# Tuning a nanobody against ribosomal protein uL24

The landmark of this site is a lysine wedged between a glycine and a proline, just past a cysteine-bearing turn. It belongs to large ribosomal subunit protein uL24 from Candidatus Berkelbacteria, and the binder facing it is a nanobody (VHH). Every structure and effect here is predicted, with no input from binding measurements.

Target sequence: MKLKKNDNIMVISGRDKGKTGLIERVFGDDNKIVIKGVALAKKHVKPSQKNPQGGIIEINQKISASNVMILCPSCGKPSKIAAKITEKGKNRVCKKCGASLEAVK

Starting nanobody: QVQLVESGGGLVQPGGSLRLSCAASGSDFSFDWMGWYRQAPGEQRESVASMLIDGQAYYADSVKGRFTISRDNAKNTVALQMNSLKPEDTAVYYCHAILIRRGRETEYWGQGTQVTVSS

The two are predicted to dock like this:
Amino acid sequence: MKLKKNDNIMVISGRDKGKTGLIERVFGDDNKIVIKGVALAKKHVKPSQKNPQGGIIEINQKISASNVMILCPSCGKPSKIAAKITEKGKNRVCKKCGASLEAVK
Amino acid sequence: QVQLVESGGGLVQPGGSLRLSCAASGSDFSFDWMGWYRQAPGEQRESVASMLIDGQAYYADSVKGRFTISRDNAKNTVALQMNSLKPEDTAVYYCHAILIRRGRETEYWGQGTQVTVSS
């Protein structure tokens, strides 16, 4: 998975196309992510011990990492991620401008 | 057959202001990204400012606090308010837009409008 927590991304397909947000969690085995405030779904739950009232709740659904693009902090564009091999390992770079996508802050 | 048409360029004195506008024709959809690039003679084309469809804006460090980008998604227009202009802002300014549909990315460029900041 090339995407990491706190990457700023734009949804490029589906119901939430055009929405942006920061990645909250990454599920590398499933190639899925959760984005804060994006892909909210309503789920009808029956009364249970955890939720005695039941009813409709909102949950952050996982979405496929293939449905988003990273927003490059250097050029401002939605972009694909390229890899640059360094002595210390792989660094992620913006495919459009070549700037590092690794957090230095 | 989408066409981007820039307007609002011209000659202005240092410290002056200009407002650039870019309108898209031949499209009934909103672009995912619209923005402005500029190129001075003998230099590389550089990003100036951009705005995502949701209103998030980006500015190059050299223009922060002086330039303001805005969009009207319904009219498919983007504007750049340029205040406190300096001679180093002299360049051809290009409108640029990105459309992403069904996982495919299409880029559009305008033909450019000249901005000259000189006494």
């Amino acid at each position: 998975m090339k995407l990491k927590k706190n990457d700023n991304i734009m949804v490029i397909s589906g119901r939430d196309k055009g929405k942006t947000g920061l990645i909250e969690r990454v599920f590398g085995d499933d190639n899925k992510i959760v984005i804060k405030g994006v892909a909210l779904a309503k789920k009808h739950v029956k009364p249970s011990q955890k939720n005695p009232q039941g009813g409709i709740i909102e949950i952050n659904q996982k979405i496929s990492a293939s449905n988003v693009m990273i927003l490059c902090p250097s050029c401002g564009k939605p972009s694909k991620i390229a890899a640059k091999i360094t002595e210390k390992g792989k660094n992620r770079v913006c495919k459009k401008c070549g700037a590092s996508l690794e957090a230095v802050k | 057959q989408v066409q981007l048409v820039e307007s609002g360029g011209g000659l202005v004195q240092p410290g002056g202001s200009l407002r650039l506008s870019c309108a898209a024709s031949g499209s009934d959809f909103s672009f995912d990204w619209m923005g402005w690039y500029r190129q001075a003679p003998g230099e590389q084309r550089e990003s100036v400012a951009s705005m995502l469809i949701d209103g998030q804006a980006y500015y190059a460090d050299s223009v922060k606090g002086r330039f303001t980008i805005s969009r009207d998604n319904a009219k498919n227009t983007v504007a750049l308010q340029m205040n406190s202009l300096k001679p180093e802002d002299t360049a051809v300014y290009y409108c640029h837009a990105i459309l992403i549909r069904r996982g495919r990315e299409t880029e559009y460029w305008g033909q450019g409008t000249q901005v000259t900041v000189s006494s």

Numbering is sequential along each chain and follows no antibody scheme. The target's landmark, Lys77, borders a nonpolar patch formed by Met10, Ile12, Leu71 and Pro78, with Lys17, Thr20 and Lys96 offering polar partners. All mutations are in the binder. Each step is made on, and compared with, the best design so far, called the reference.

## CDR2 and the surface around the target's Leu71

Step 1 combines L52Q and D54T in CDR2, where Leu52 rests against the target's Leu71 and Asp54 hydrogen-bonds to its Thr20. Predicted binding is much weaker, and the variant has no reliable placement. Putting an amide against a hydrocarbon side chain could be costly, as could disturbing the hydrogen bond, but the pair cannot be separated.

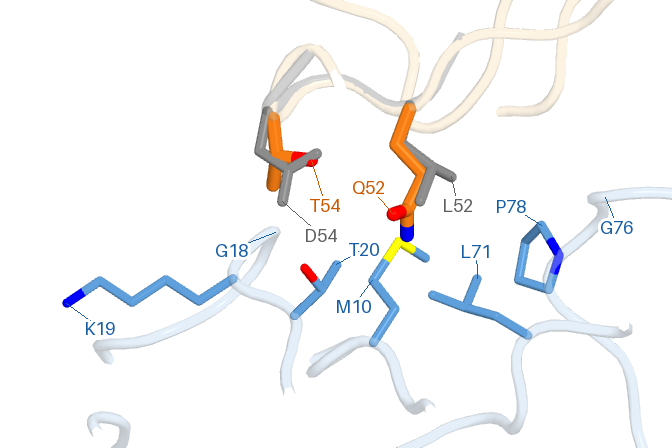
L52Q and D54T overlaid on the reference pose, with old side chains gray, new ones orange and target residues such as Thr20 and Leu71 blue. Here and below, any dashes link polar atoms that lie close in one sampled model; the description keeps to bonds found in a majority of the models.

Step 2 makes L52H alone, replacing the same leucine beside the target's Leu71. It ranks far worse, with no convincing complex. Histidine's ring nitrogens need hydrogen-bond partners, so the likely problem is polarity on a greasy surface.

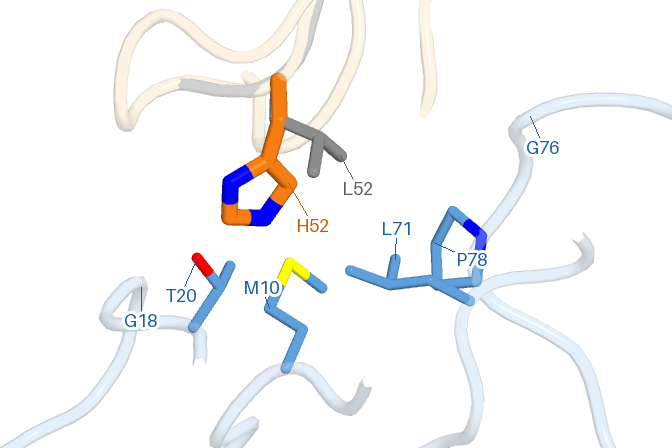
L52H overlaid on the reference pose, near the target's Met10, Thr20 and Leu71.

In step 3, L52I reshapes the Leu71 contact, while Y58F removes the hydroxyl from a CDR2 tyrosine lying on the target's Gly76. The variant ranks about level, so the reference stays. Ile52 touches Leu71 and Gly76, Phe58 spreads over Ser74, Cys75 and Gly76, and the binder's Asp54 leans against Thr20. Both mutations preserve nonpolar bulk, which probably explains the tolerance.

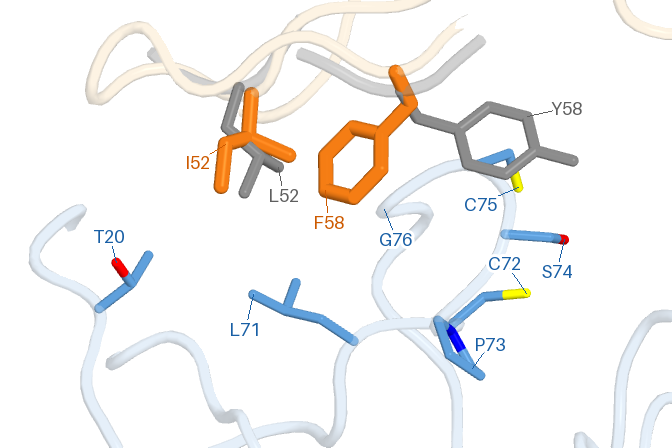
L52I and Y58F beside the target's Leu71, Ser74, Cys75 and Gly76.

Step 4 is I53D, at a CDR2 isoleucine that only grazes the target's Gly18. It underperforms badly in silico and yields no trustworthy pose. So slight a contact does not explain the loss; the new charge may be poorly solvated there, or may upset the loop.

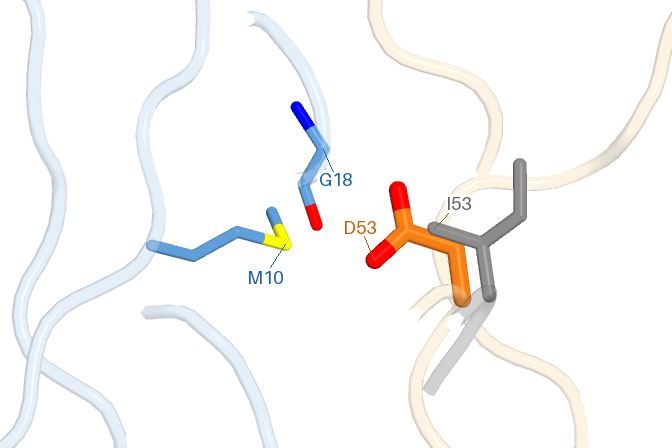
I53D overlaid on the reference pose, by the target's Met10 and Gly18.

Step 5 pairs L52Y, at the Leu71 contact, with E107D, which shortens a CDR3 glutamate salt-bridged to the target's Lys96. The pair ranks far worse, and its binding mode is unresolved. A buried tyrosine hydroxyl or an acid with too little reach could each be responsible.

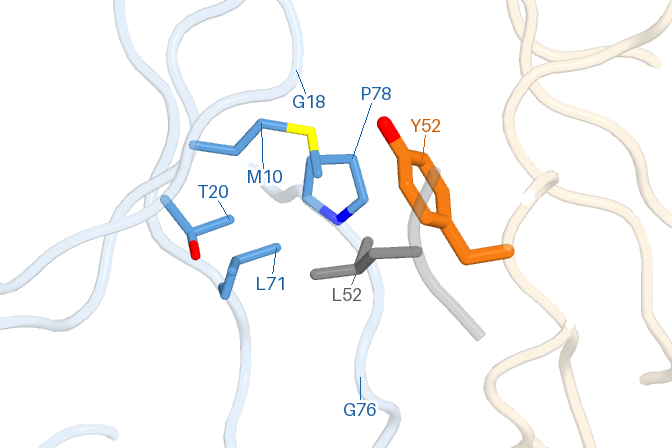
L52Y among the target's Met10, Thr20, Leu71 and Pro78.

With Y58I, step 6 exchanges the ring on the target's Gly76 for a branched aliphatic group. Predicted binding is weaker. Ile58 hardly reaches Gly76, suggesting that its shape covers this turn less well than the flat ring does.

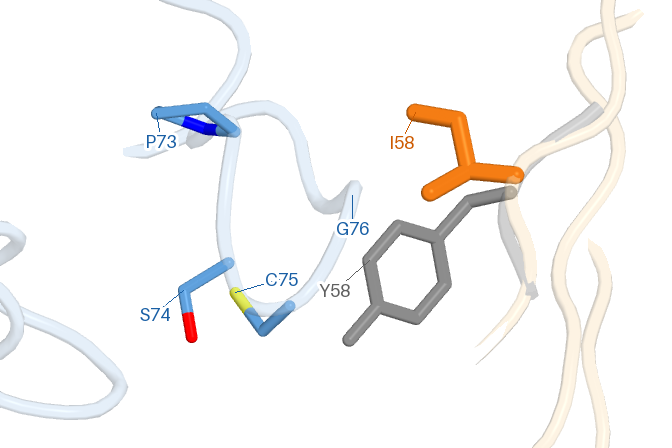
Y58I next to the target's turn from Pro73 to Gly76.

## CDR1 and CDR3 around the target's Pro78 and Lys17

Step 7 introduces W33S and I100E. In CDR1, Trp33 hydrogen-bonds to the backbone of the target's Gly76 and lies against Lys77 and Pro78. In CDR3, Ile100 contacts the target's Ile12 and Pro78, and its backbone hydrogen-bonds to Lys17. The variant ranks far worse, without a dependable pose. Two hydrophobic groups turn polar at once, plausibly leaving the nonpolar patch without a suitable partner.

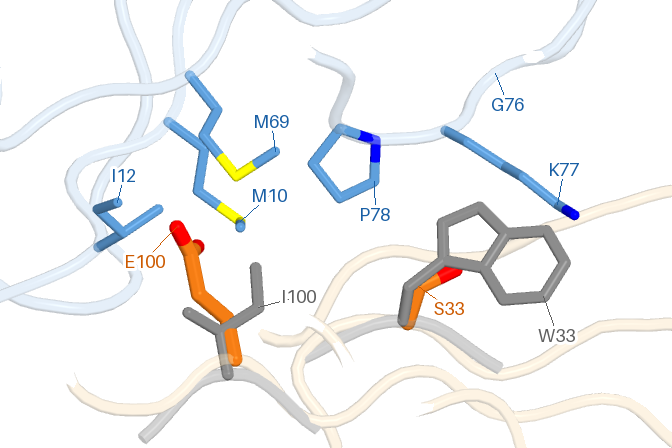
W33S and I100E overlaid on the reference pose, around the target's Ile12, Gly76, Lys77 and Pro78.

Step 8 tries I100Y at that Ile12 and Pro78 contact, together with E105L at a CDR3 glutamate paired with the target's Lys96. Predicted binding is again much weaker, and the placement is uncertain. Leucine cannot form the salt bridge and tyrosine may crowd the patch, though neither effect is isolated.

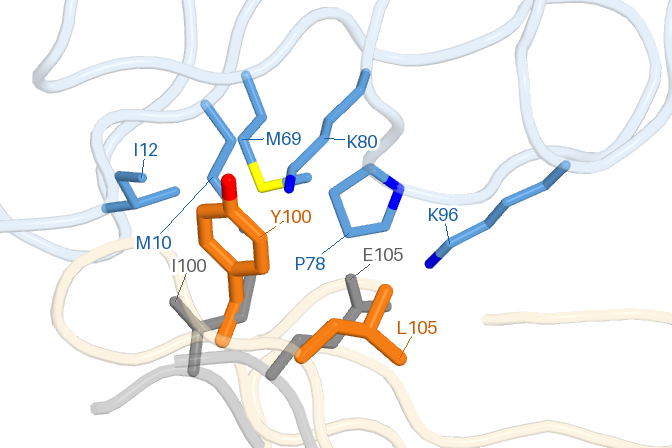
I100Y and E105L overlaid on the reference pose, near the target's Ile12, Pro78 and Lys96.

Step 9 brings together D32N and Q56G. Asp32 in CDR1 forms a salt bridge with the target's Lys17, and Gln56 in CDR2 hydrogen-bonds to its Thr20. This variant underperforms heavily in silico, with no credible complex. It gives up both a charge and a hydrogen-bonding side chain, and either might matter.

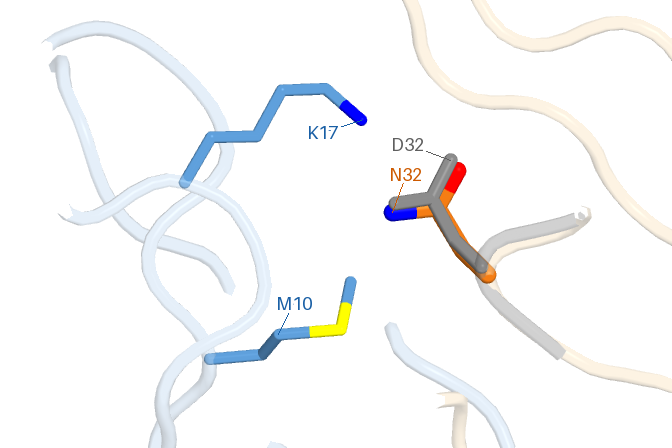
D32N overlaid on the reference pose, facing the target's Met10 and Lys17.

Step 10 repeats D32N at the Lys17 bridge and adds Q56N, a shorter amide opposite the target's Thr20. It too ranks far worse and lacks a reliable pose. Keeping an amide at 56 offers no rescue, so suspicion falls on the shared loss of Asp32's charge.

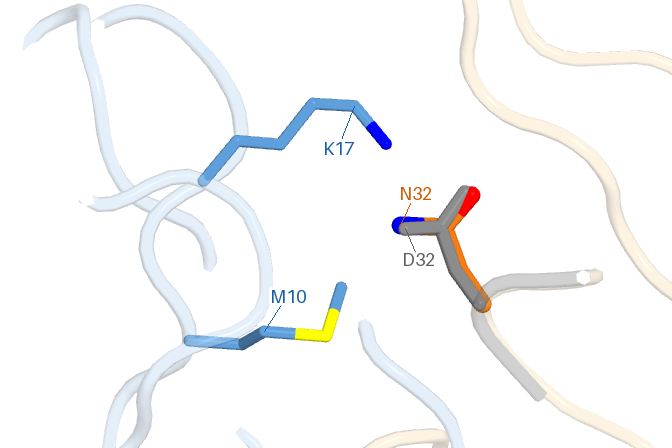
D32N in the Q56N variant, overlaid on the reference pose by the target's Met10 and Lys17.

Step 11 couples Q56N, at the Thr20 hydrogen bond, with W33V, at the tryptophan spanning the target's Gly76, Lys77 and Pro78. Predicted binding is stronger, and this becomes the reference. Val33 keeps the Pro78 contact and Asn56 still bonds to Thr20. Framework Ser47 gains a hydrogen bond to Lys77, while the binder's His96 loses its own and Ile98 no longer touches that lysine. A smaller hydrophobe may let the surfaces settle differently, but the credit belongs to the pair.

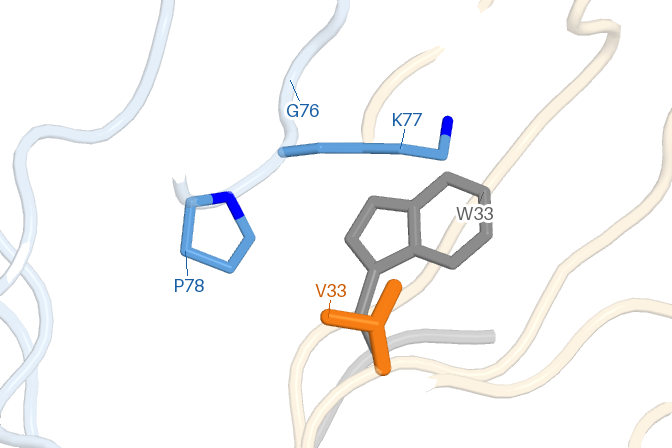
W33V beside the target's Gly76, Lys77 and Pro78.

Step 12 makes D32E and D54T, altering the aspartates that engage the target's Lys17 and Thr20, respectively. The design ranks worse. It also binds in a different pose, with Glu32 hydrogen-bonded to the target's Asn8 and Thr54 against its Leu22. Retaining the charge at 32 does not preserve the bridge here, which hints that one or both aspartates help set the orientation.

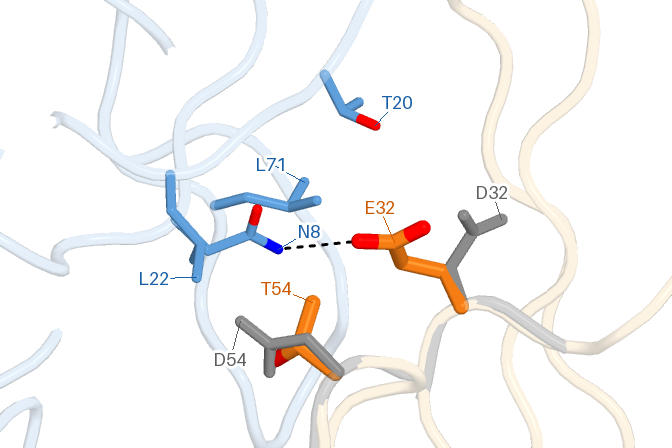
D32E and D54T near the target's Asn8, Thr20 and Leu22, with the old binder overlaid on the new pose.

Step 13 isolates D32N at the salt bridge to the target's Lys17. Predicted binding is far weaker, and no pose can be trusted. Asparagine is almost the same size as aspartate, so the missing charge is the likely cause. That could also account for steps 9 and 10.

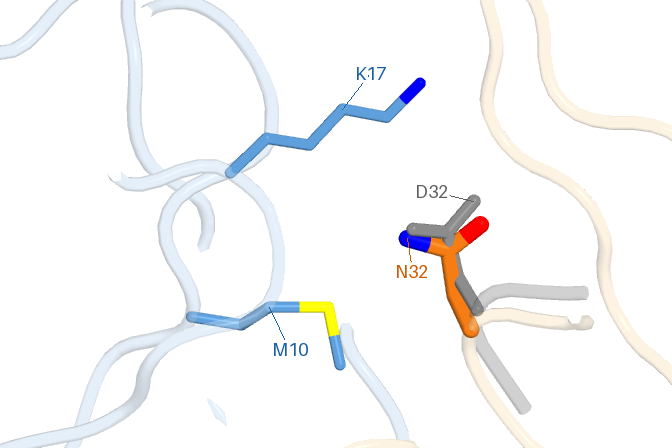
D32N with the target's Met10 and Lys17.

Step 14 puts a longer amide in place of the same Lys17 partner, through D32Q. It underperforms by a wide margin in silico, again without a settled complex. Extra reach apparently cannot substitute for a carboxylate.

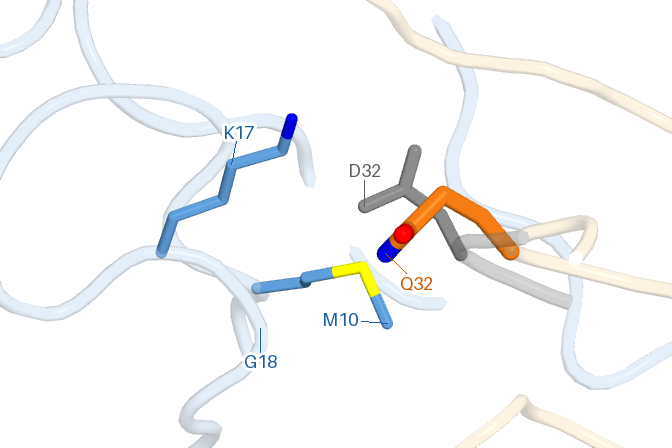
D32Q near the target's Met10, Lys17 and Gly18.

## CDR2 along the target's cysteine turn and Leu71

Step 15 is Y58M. In the current reference, Tyr58 covers the target's Ser74, Cys75 and Gly76 and hydrogen-bonds to the Ser74 backbone. The variant ranks worse. Met58 touches Pro73 and Gly76 but makes no such bond, and its flexible chain may fit the turn less well.

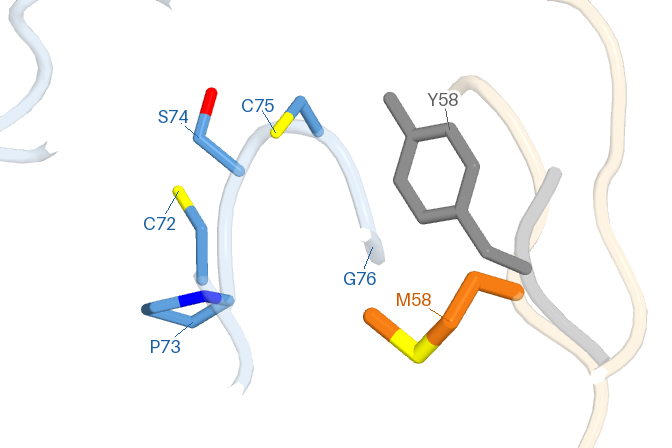
Y58M along the target's turn from Cys72 to Gly76.

Step 16 enlarges the leucine against the target's Leu71 with L52F. It outperforms the reference in silico and takes its place. Phe52 contacts both Thr20 and Leu71, and the binder's Val33 now reaches the target's Met10. Ser47 trades its bond to Lys77 for one to the Cys75 backbone and nestles against that cysteine. The ring probably fills more of the nonpolar surface without bringing the polar atoms of histidine, glutamine or tyrosine.

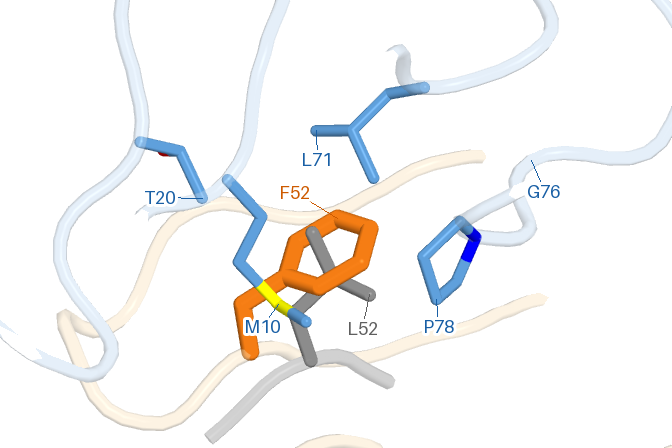
L52F among the target's Met10, Thr20, Leu71 and Pro78.

Step 17 combines D28I, at a CDR1 residue with no persistent target contact, and Y58L, at the tyrosine covering Ser74 to Gly76 and bonded to the Ser74 backbone. The pair ranks better and is carried forward. Ile28 still makes no lasting contact, and Leu58 only brushes the target's Asn8, Leu71, Cys72, Pro73 and Gly76.

Nearby, framework Tyr37 replaces Ser47 in bonding to the Cys75 backbone. The binder's Ser50 loses a bond to Lys77 and settles on Gly76, and Ile98 regains its Lys77 contact. This rearrangement may help, but the contacts do not clearly explain the gain, and neither mutation is tested alone.

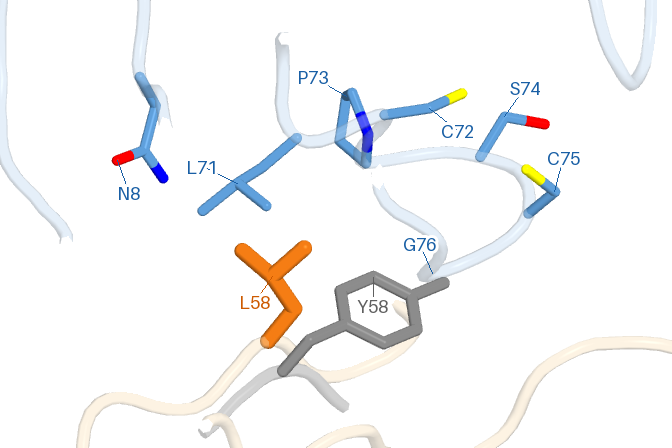
Y58L near the target's Asn8, Leu71, Pro73 and Gly76.

Step 18 makes S50L and L58P in CDR2. Ser50 sits against the target's Gly76 and hydrogen-bonds to its backbone, while Leu58 skims the turn. Predicted binding is much weaker, with no dependable placement. Leucine may be too bulky for so close an approach and lacks the hydroxyl, and proline could distort the binder's backbone.

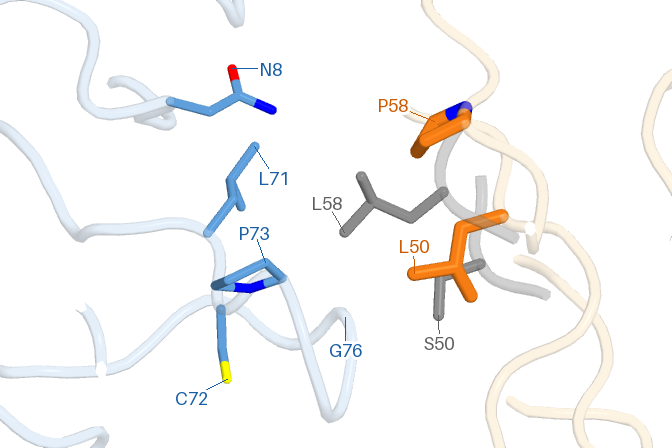
S50L and L58P near the target's Leu71, Pro73 and Gly76.

Step 19 applies F52W to the ring on the target's Thr20 and Leu71, and L58Q to the leucine skimming the turn. The variant ranks far worse. Trp52 nevertheless reaches Met10, Thr20, Leu71 and Pro78, and Gln58 touches Leu71. The binder's Ile98 and Ile100 gain contact with Pro78, but Tyr37 stops resting on Lys77 and Ser50 on Gly76. The larger ring may push the binder off the turn, or the amide may suit Leu71 poorly.

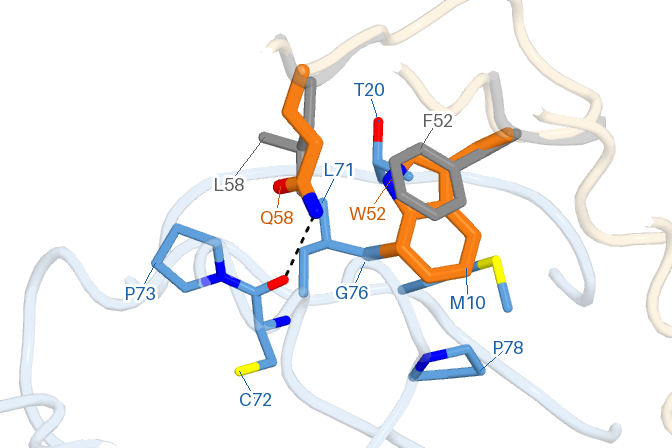
F52W and L58Q around the target's Met10, Thr20, Leu71 and Pro78.

## The complete interface

The best design is the reference from step 17, carrying D28I, W33V, L52F, Q56N and Y58L. It ranks far better than the starting nanobody, and its interface is predicted with confidence.

Final nanobody: QVQLVESGGGLVQPGGSLRLSCAASGSIFSFDVMGWYRQAPGEQRESVASMFIDGNALYADSVKGRFTISRDNAKNTVALQMNSLKPEDTAVYYCHAILIRRGRETEYWGQGTQVTVSS

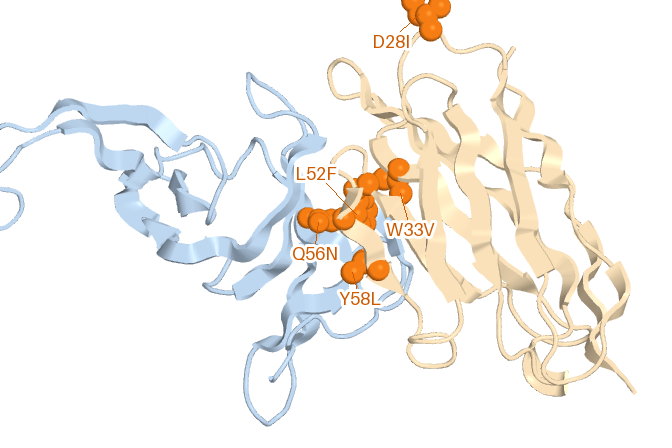
The whole final complex, with the target pale blue, the binder pale orange and side chains that differ from the start as orange spheres.

## What the target wants from a binder

The predictions favor a nonpolar center with well-placed polar partners around it. The clearest requirements are an aspartate at binder position 32, opposite the target's Lys17, and a hydrocarbon side chain at 52, against Leu71. Phenylalanine does best there. Val33 and Ile100 cover the target's Pro78 and Ile12, and Ile53 lies against Gly18.

At the edges, the favored design bonds to the target's Thr20 through Asp54 and Asn56, and to the Cys75 and Gly76 backbone through Tyr37 and a small Ser50. The target's Lys77 is flanked by Tyr37, His96 and Ile98 and forms a salt bridge with Glu107, while Glu105 pairs with Lys96. These roles rest on modelled contacts and combined mutations, so they are less certain. Position 58 seems sensitive to shape and context: leucine features in the best design, whereas isoleucine and methionine rank below tyrosine. The binder's Arg101 remains near the like-charged Lys17, a possible liability that is untested.

The predictions argue against neutralizing Asp32, placing histidine at 52 or putting an acid at 53. With less certainty, they also disfavor other polar or oversized groups at 52, bulk at 50, and charge or a large ring at 100.